The target was a pyridoxamine 5'-phosphate oxidase N-terminal domain-containing protein from Acidobacteriota.

Target sequence: MIDREAVLKLMDESAAVYLATVDGEDPRIRALVNLRRRDLYPGASEFCRRQGGTVYLSTSGGSSKVREIRANPQVAVYYCDPSNVHGISLSGRMEVLSDPDLKHALWSDAWSIYWQGPDDPDYVVLRMKPAGAVGWWGTEPFQIEAGSL

Starting minibinder sequence: SLLDGFTYDEMIDAFVSHLSKLAEELGMSIDKAEVKRILEEAAEEGEDELIEAMGKLHKSVDPDFEFKSRKKAERMIYRAVKEYKRELAEEEAN

Predicted structure:
């Protein structure tokens, strides 16, 4: 049985996160860093795990994805383990946030090359509480109540 | 400029290291030797060409990426070199 803990573990272990946005009528998709990875983001991953299945991402506020989200916040986020054919698509409304506490909690010093620090105004946080969740686990499709995440 | 104190080789090695780390963060990998070759060819033409090639390579890993200005590009490269040198020093200490 695929339960909440299995989904959260998949989210933790995904190498990247794939974010789909819309640009008017055009779909857009790109990879983003997975803040839930303990091996790369010990502080941010601990914060993310405390939030359950709520999606947190970091990006540049001046990026095309942020303009797209501001115009239409409906998005999908995909996590996967291709070696085991596990995947889950989470959908919902993405928020663009500049809350200093969130920015500090999710900050990684690895990003000092892009931003002067967690207070850099071009560094923003994306947050989505899942409203839909569908996935695949090996040869079996599954659905889980997004609210339970 | 901020880059006057660095050799092209230092900038190239630091950028290859940075791009490899970015690719790993995005669940990808790069051909480090090919990236280095591309940057070395650009550097033969000059600093402007080297920086342009760096931006194109970064964009190939993260399509939303753009150097927003020459000054921002120089600052990013400067930080990449300083981080790379710090990492080399740490490896020698271990």
């Amino acid at each position: 049985m695929i339960d909440r803990e299995a989904v959260l573990k998949l989210m933790d272990e995904s190498a990247a996160v794939y974010l789909a946005t819309v640009d008017g009528e055009d779909p857009r998709i790109r990879a983003l860093v997975n803040l839930r990875r303990r091996d790369l983001y010990p502080g941010a991953s601990e914060f993310c795990r405390r939030q359950g299945g709520t999606v947190y991402l970091s990006t540049s506020g001046g990026s095309s994805k942020v303009r797209e989200i501001r115009a239409n916040p409906q998005v999908a986020v995909y996590y996967c383990d291709p070696s085991n054919v596990h995947g889950i698509s989470l959908s919902g409304r993405m928020e663009v946030l500049s809350d200093p506490d969130l920015k500090h909690a999710l900050w990684s010093d690895a990003w000092s090359i892009y931003w002067q620090g967690p207070d850099d105004p071009d560094y923003v946080v994306l947050r989505m509480k899942p409203a839909g969740a569908v996935g695949w686990w090996g040869t079996e499709p599954f659905q889980i109540e997004a609210g339970s995440l | 400029s901020l880059l006057d104190g660095f050799t092209y080789d230092e900038m190239i090695d630091a950028f290859v290291s940075h791009l490899s780390k970015l690719a790993e963060e995005l669940g990808m990998s790069i051909d480090k030797a090919e990236v280095k070759r591309i940057l070395e060819e650009a550097a033969e033409e000059g600093e402007d060409e080297l920086i342009e090639a760096m931006g194109k390579l970064h964009k190939s890993v993260d399509p939303d990426f753009e150097f927003k200005s020459r000054k921002k590009a120089e600052r990013m490269i400067y930080r990449a070199v300083k981080e790379y040198k710090r990492e080399l020093a740490e490896e020698e200490a271990n």

All structures and binding effects described here were computed rather than measured.

## Mutant 1

Glu25→Ala changed a residue in the binder's first helix that lay against target Val33 and Tyr41 and hydrogen-bonded to the tyrosine. Placed in the starting design, the edit favorably shifted predicted binding, and this mutant became the parent.

Ala25 only grazed the surrounding target loops, including Val33, Arg37, Leu40 and Tyr41. Since the gain came despite a lost hydrogen bond, the glutamate may have been too bulky, or too costly to strip of water, for this partly nonpolar site.

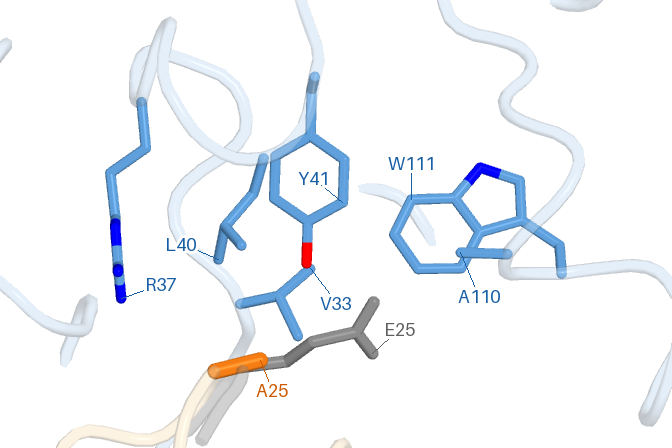
Glu25→Ala near target Val33, Arg37, Leu40 and Tyr41, with the old side chain in gray, the new one in orange and target residues in blue. Throughout, dashed lines are the polar contacts of just the one model drawn; the text counts only contacts that most of the models share.

## Mutant 2

Ala25→Leu/Arg79→Ser altered the lightly contacting alanine and a helix 4 arginine, which in the parent packed against target Ile113 and Gln116 and hydrogen-bonded to the backbone of Tyr114. The mutant was predicted to be a much weaker binder than the parent and was discarded.

Leu25 reached target Val33 and Leu40. Ser79 retained only the Ile113 contact, and neighboring binder Ala80 lost its own contact with that residue. Serine was probably too short to replace arginine's reach, and leucine may have crowded the target loop, but the two effects could not be separated.

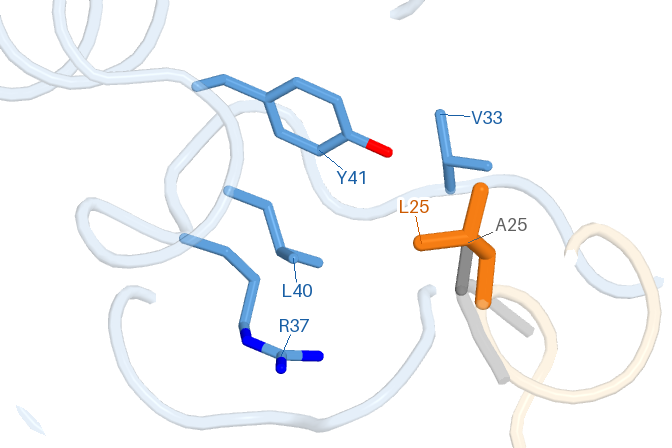
Ala25→Leu with target Val33, Arg37, Leu40 and Tyr41.

## Mutant 3

Asp64→Gln replaced a binder loop residue that formed salt bridges with target Arg30 and Lys65, packed against the lysine and hydrogen-bonded to Ser64. Predicted binding went down, and the parent was retained.

Gln64 rested against target Arg30 and hydrogen-bonded to Ser64 and Lys65, but its neutral amide could not form salt bridges. Hydrogen bonding alone thus appeared insufficient to replace a negative charge between two basic side chains.

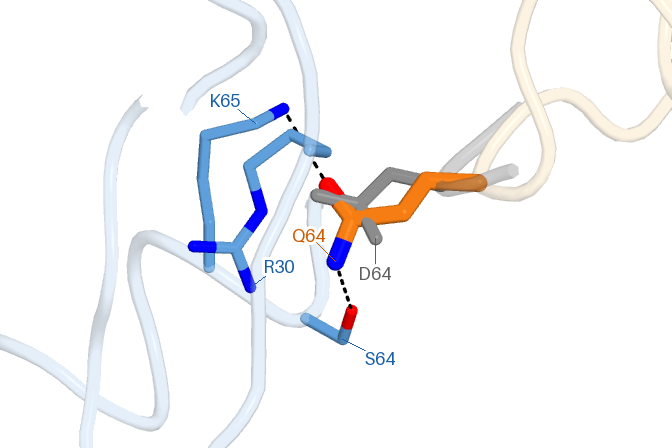
Asp64→Gln with target Arg30, Ser64 and Lys65.

## Mutant 4

Asp64→Pro placed a rigid ring at the same loop position, where the aspartate engaged target Arg30, Ser64 and Lys65. This mutant showed poorer binding in the model and was not carried forward.

Pro64 made no persistent contact with the target. Proline offers neither a charge nor a side-chain hydrogen-bonding group, so the loss of the aspartate's polar interactions was the likely cause. Its restricted backbone may also have altered the loop.

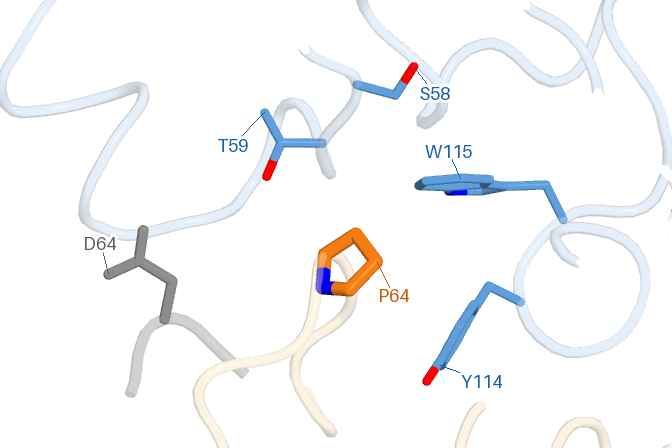
Asp64→Pro, with the old binder superimposed on the new pose and target Ser58, Thr59, Tyr114 and Trp115 drawn.

## Mutant 5

Glu24→Lys/Arg79→His combined a charge reversal in helix 1 with a shorter side chain in helix 4. Glu24 had shared a backbone hydrogen bond with target Arg37, while Arg79 had contacted target Ile113, Tyr114 and Gln116. When the pair was tried, binding dropped according to the model, and the parent stood.

Lys24 scarcely reached target Arg37, and His79 kept only Ile113. Elsewhere, binder His18 stopped packing against target Tyr114, and binder Ala80 against Ile113. Repulsion between lysine and arginine and the reduced reach of histidine could each have contributed.

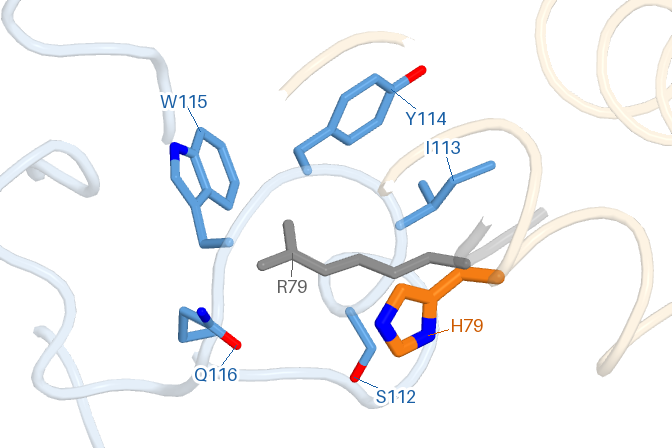
Arg79→His with target Ser112, Ile113, Tyr114, Trp115 and Gln116.

## Mutant 6

His18→Lys/Leu22→Phe/Ala25→Leu/Pro63→Ala changed three helix 1 residues and one loop residue. His18 had packed against target Ile113 and Tyr114 and hydrogen-bonded to the latter. The others made only glancing contacts: Leu22 with target Tyr114, Ala25 with the loops around Val33, and Pro63 with Arg30. The mutant was expected to bind far more weakly than the parent and was set aside.

Phe22 now packed against target Tyr114 and Leu25 against Val33 and Leu40, but Lys18 merely brushed Ile113, and Ala63 had no lasting contact. The added hydrophobic bulk may have fitted poorly or failed to offset the lost histidine interactions. Leu25 had now appeared in both large predicted losses, although never alone.

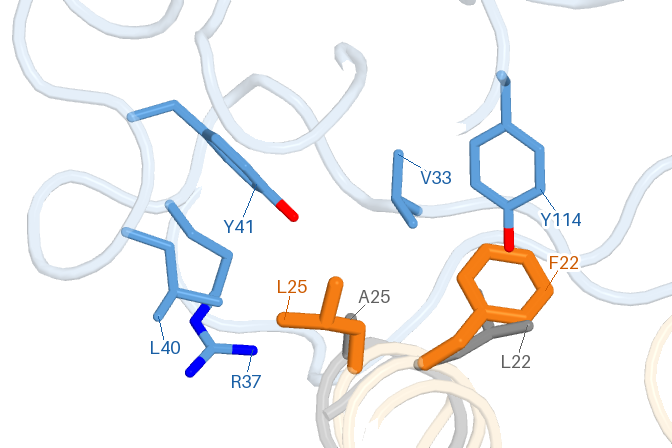
Ala25→Leu and Leu22→Phe with target Val33, Arg37, Leu40, Tyr41 and Tyr114.

## Mutant 7

Asp64→Thr put a small, branched polar residue in place of the aspartate that bridged target Arg30 and Lys65. Introduced into the parent, it shifted predicted binding very unfavorably and was not kept.

Thr64 lay against target Arg30, with neither the salt bridges nor the hydrogen bond to Ser64. All three neutral replacements therefore pointed to a need for negative charge here. The contacts did not explain why threonine fared worse than proline.

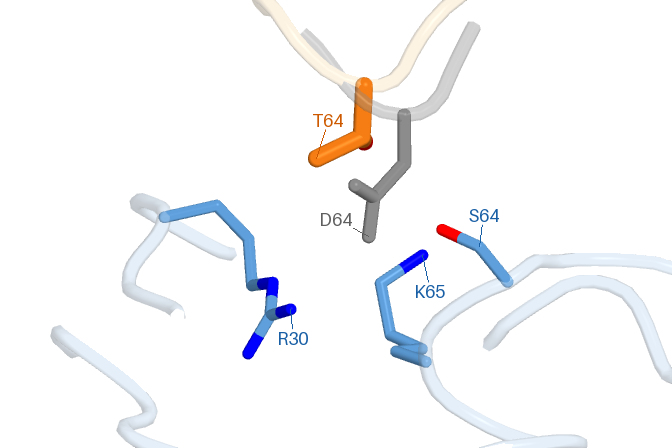
Asp64→Thr with target Arg30, Ser64 and Lys65.

## Mutant 8

His18→Asn/Ala25→Asp/Leu39→Ala/Lys71→Glu altered the histidine that engaged target Ile113 and Tyr114 and the alanine near target Val33. Leu39 in helix 2 and Lys71 in helix 4 had no stable target contacts. The mutant was a weaker binder than the parent in the prediction, and none of its edits was retained.

Asn18 kept its packing against target Ile113 but lost Tyr114, Asp25 lay against Leu40, and Ala39 and Glu71 remained out of contact. Binder His58 also lost its hydrogen bond to target Tyr114, and binder Met76 its packing against Ile113. A loosened hold on these two target residues was a plausible cause, as was the return of a carboxylate to position 25.

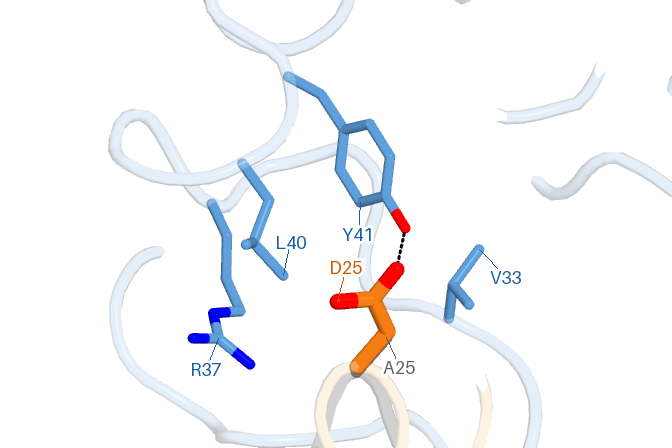
Ala25→Asp with target Val33, Arg37, Leu40 and Tyr41.

## Mutant 9

Ser20→Pro/Glu83→Leu changed residues in helices 1 and 4, neither of which consistently touched the target. Predicted binding went up, and the double mutant became the parent.

Leu83 packed against target Ile113, while Pro20 stayed out of contact. Binder Glu24 gained a salt bridge with target Arg37, although binder Asp64 no longer packed against Lys65. Leucine may have extended the nonpolar surface around Ile113, and proline, which tends to bend helices, may have repositioned Glu24. Neither edit was tested alone, so the gain could be assigned only to the pair.

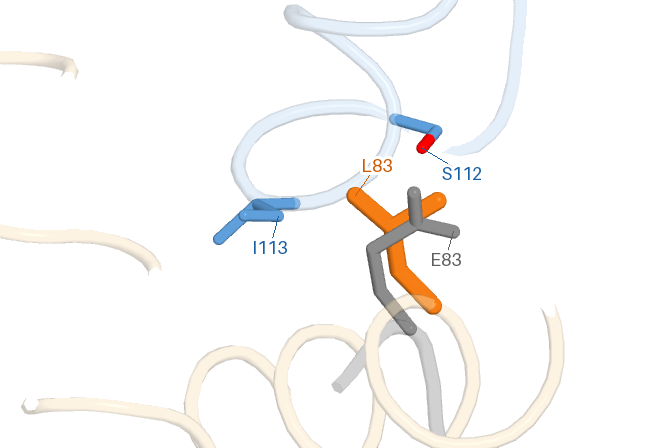
Glu83→Leu with target Ser112 and Ile113.

## Mutant 10

Phe65→Met/Arg79→Glu replaced a loop phenylalanine that lightly touched target Tyr114 and reversed the charge of the arginine spanning target Ile113, Tyr114 and Gln116. The mutant showed poorer computed binding, leaving the parent unchanged.

Met65 packed against target Tyr114, Glu79 lay against Ser112 and Ile113, and binder Arg86 gained a salt bridge with target Asp109. However, position 79 lost Gln116 and the hydrogen bond to the Tyr114 backbone, and binder His18 ceased to pack against Tyr114. Glutamate cannot donate a hydrogen bond as arginine does, and these losses may have outweighed the new contacts, although a cost from Met65 could not be excluded.

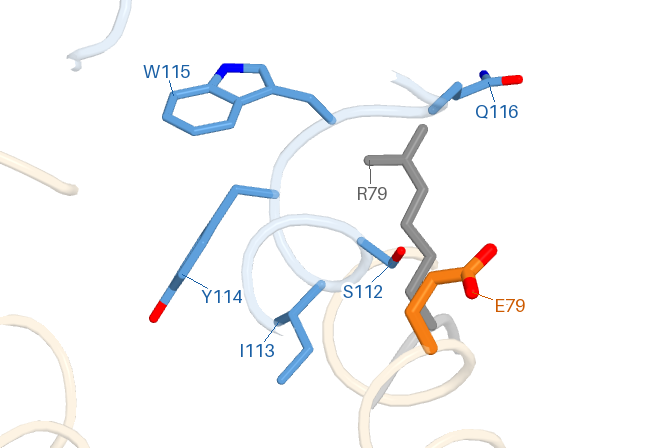
Arg79→Glu with target Ser112, Ile113, Tyr114, Trp115 and Gln116.

## Mutant 11

Ala25→Asn/Arg86→Leu changed two residues with only marginal contacts, Ala25 with the target loops around Val33 and helix 4 Arg86 with target Ser112. With these edits, modelled binding dropped, and the parent was kept.

Asn25 rested against target Leu40, Leu86 made no sustained contact, and the salt bridge between binder Glu24 and target Arg37 disappeared. A larger residue at position 25 may have displaced its neighbor, consistent with the earlier preference for alanine. Removing Arg86 also eliminated a potential partner for target Asp109.

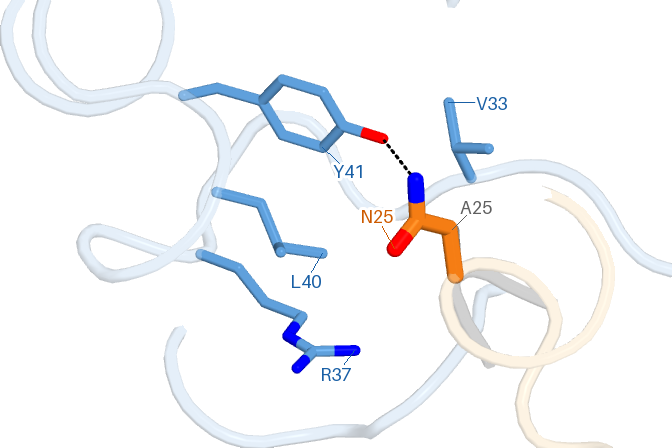
Ala25→Asn with target Val33, Arg37, Leu40 and Tyr41.

## Mutant 12

Leu22→Val/Glu24→Gln/Leu26→His/Arg79→His affected helices 1 and 4. In the parent, Leu22 skimmed target Tyr114, Glu24 paired with Arg37, Leu26 packed against Ala31, Leu32 and Val33, and Arg79 engaged Ile113, Tyr114 and Gln116. The mutant was expected to bind far more weakly and was discarded.

No reliable bound arrangement was obtained, so new contacts could not be assigned. Neutralizing a salt-bridging residue, making a hydrophobic contact polar and shortening Arg79 may together have weakened several anchoring points at once.

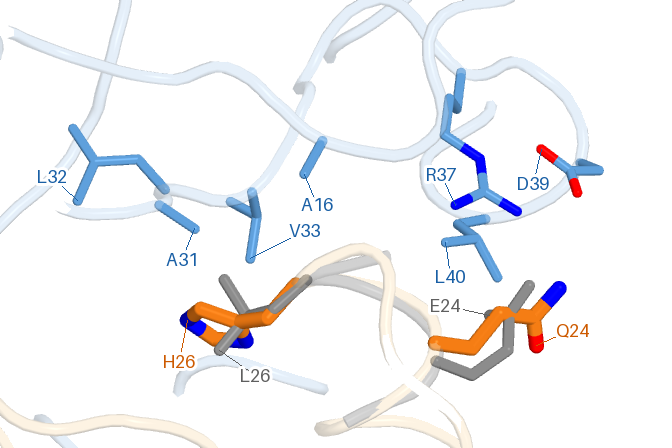
Leu26→His and Glu24→Gln with target Ala16, Ala31, Leu32, Val33, Arg37, Asp39 and Leu40.

## Mutant 13

Leu26→Ser changed only the helix 1 leucine seated against target Ala31, Leu32 and Val33. In the parent background, it unfavorably shifted predicted binding and was not adopted.

Ser26 made only faint contacts with target Ala16, Tyr18, Ala31 and Val33. Binder Ala25 settled against Val33, but this did not compensate. A small hydroxyl side chain probably left the nonpolar patch poorly covered, suggesting that position 26, unlike its neighbor, needed hydrophobic bulk.

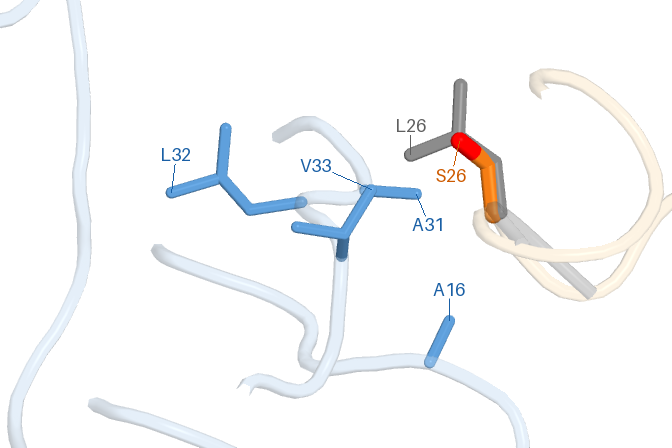
Leu26→Ser with target Ala16, Ala31, Leu32 and Val33.

## Mutant 14

Glu40→Arg reversed the charge of a helix 2 residue that had no regular contact with the target. The mutant was predicted to be about as effective a binder as the parent, which was retained.

Arg40 likewise stayed clear of the target. The position was probably too far from the interface for its charge to matter much.

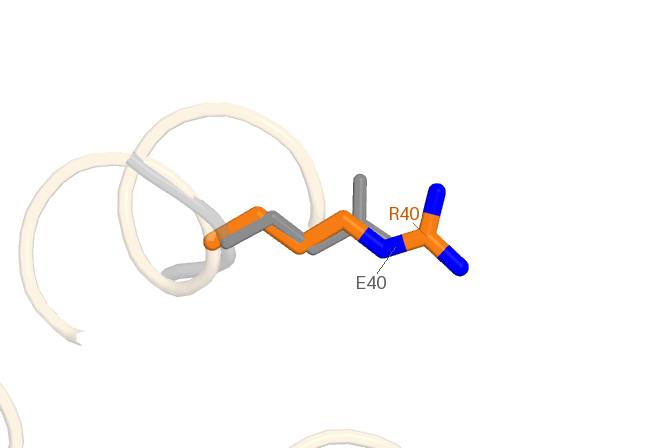
Glu40→Arg, with no target residue near enough to be drawn.

## Mutant 15

Tyr8→Asn/Val16→Thr/Lys72→His/Glu87→Leu changed two residues in helix 1 and two in helix 4, none in steady contact with the target. Predicted binding went up, and all four edits were carried forward.

The new side chains also lacked persistent target contacts, but binder Arg86 gained a salt bridge with target Asp109. Removing the adjacent Glu87 may have freed the arginine to face the target. This remained tentative, because no edit was isolated and the same bridge had formed in mutant 10 with Glu87 present.

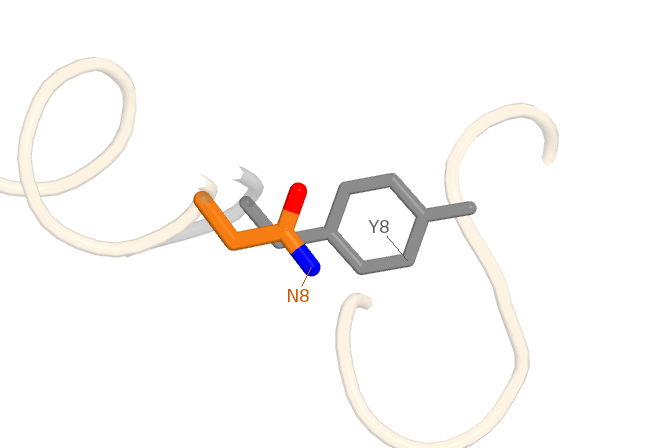
Tyr8→Asn, with no target residue near enough to be drawn.

## Final design and target preferences

Mutant 15 was the best design overall, with a confidently modelled interface and much stronger predicted binding than the starting design. It carried Tyr8→Asn/Val16→Thr/Ser20→Pro/Glu25→Ala/Lys72→His/Glu83→Leu/Glu87→Leu.

Final sequence: SLLDGFTNDEMIDAFTSHLPKLAEALGMSIDKAEVKRILEEAAEEGEDELIEAMGKLHKSVDPDFEFKSRKHAERMIYRAVKLYKRLLAEEEAN

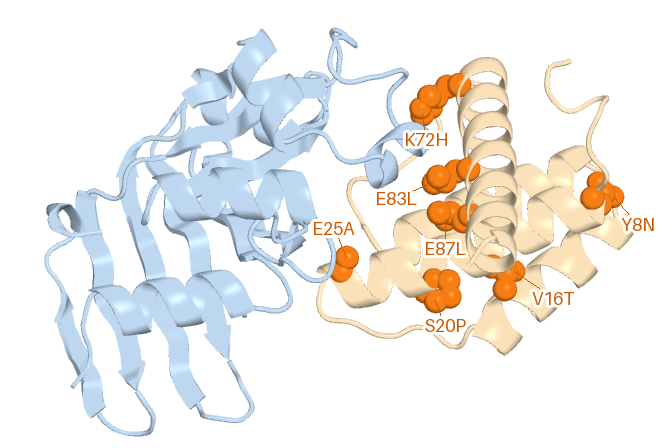
The final complex, with the target in pale blue, the binder in pale orange and side chains that differ from the start as orange spheres.

The predictions favored a binder that covered two nonpolar regions of the target. Target Ile113 and Tyr114 were held by binder His18, His58, Met76, Arg79 and Ala80, with both histidines hydrogen-bonding to the tyrosine and Arg79 to its backbone. This region appeared to suit nonpolar packing combined with well-placed hydrogen-bonding groups, including a long donor at position 79. Leu83 also touched Ile113 when introduced, but was not among the final design's main contacts. At target Ala31, Leu32 and Val33, the predictions favored a sizeable hydrophobic residue at binder position 26 beside a small one at position 25.

Complementary charges completed the modelled interface. Binder Asp64 paired with target Arg30 and Lys65, and was the best supported because it outperformed each single replacement. Binder Glu24, Lys68 and Arg86 paired with target Arg37, Asp122 and Asp109, respectively, although their individual contributions were not established.

The predictions argued most directly against a neutral residue at binder position 64, a small polar one at 26 and glutamate at 25. Other side chains larger than alanine at 25, and replacements of His18, Glu24 or Arg79, also accompanied weaker predicted binding, but only in combination with other edits. New contacts generally did not help when these established interactions were lost.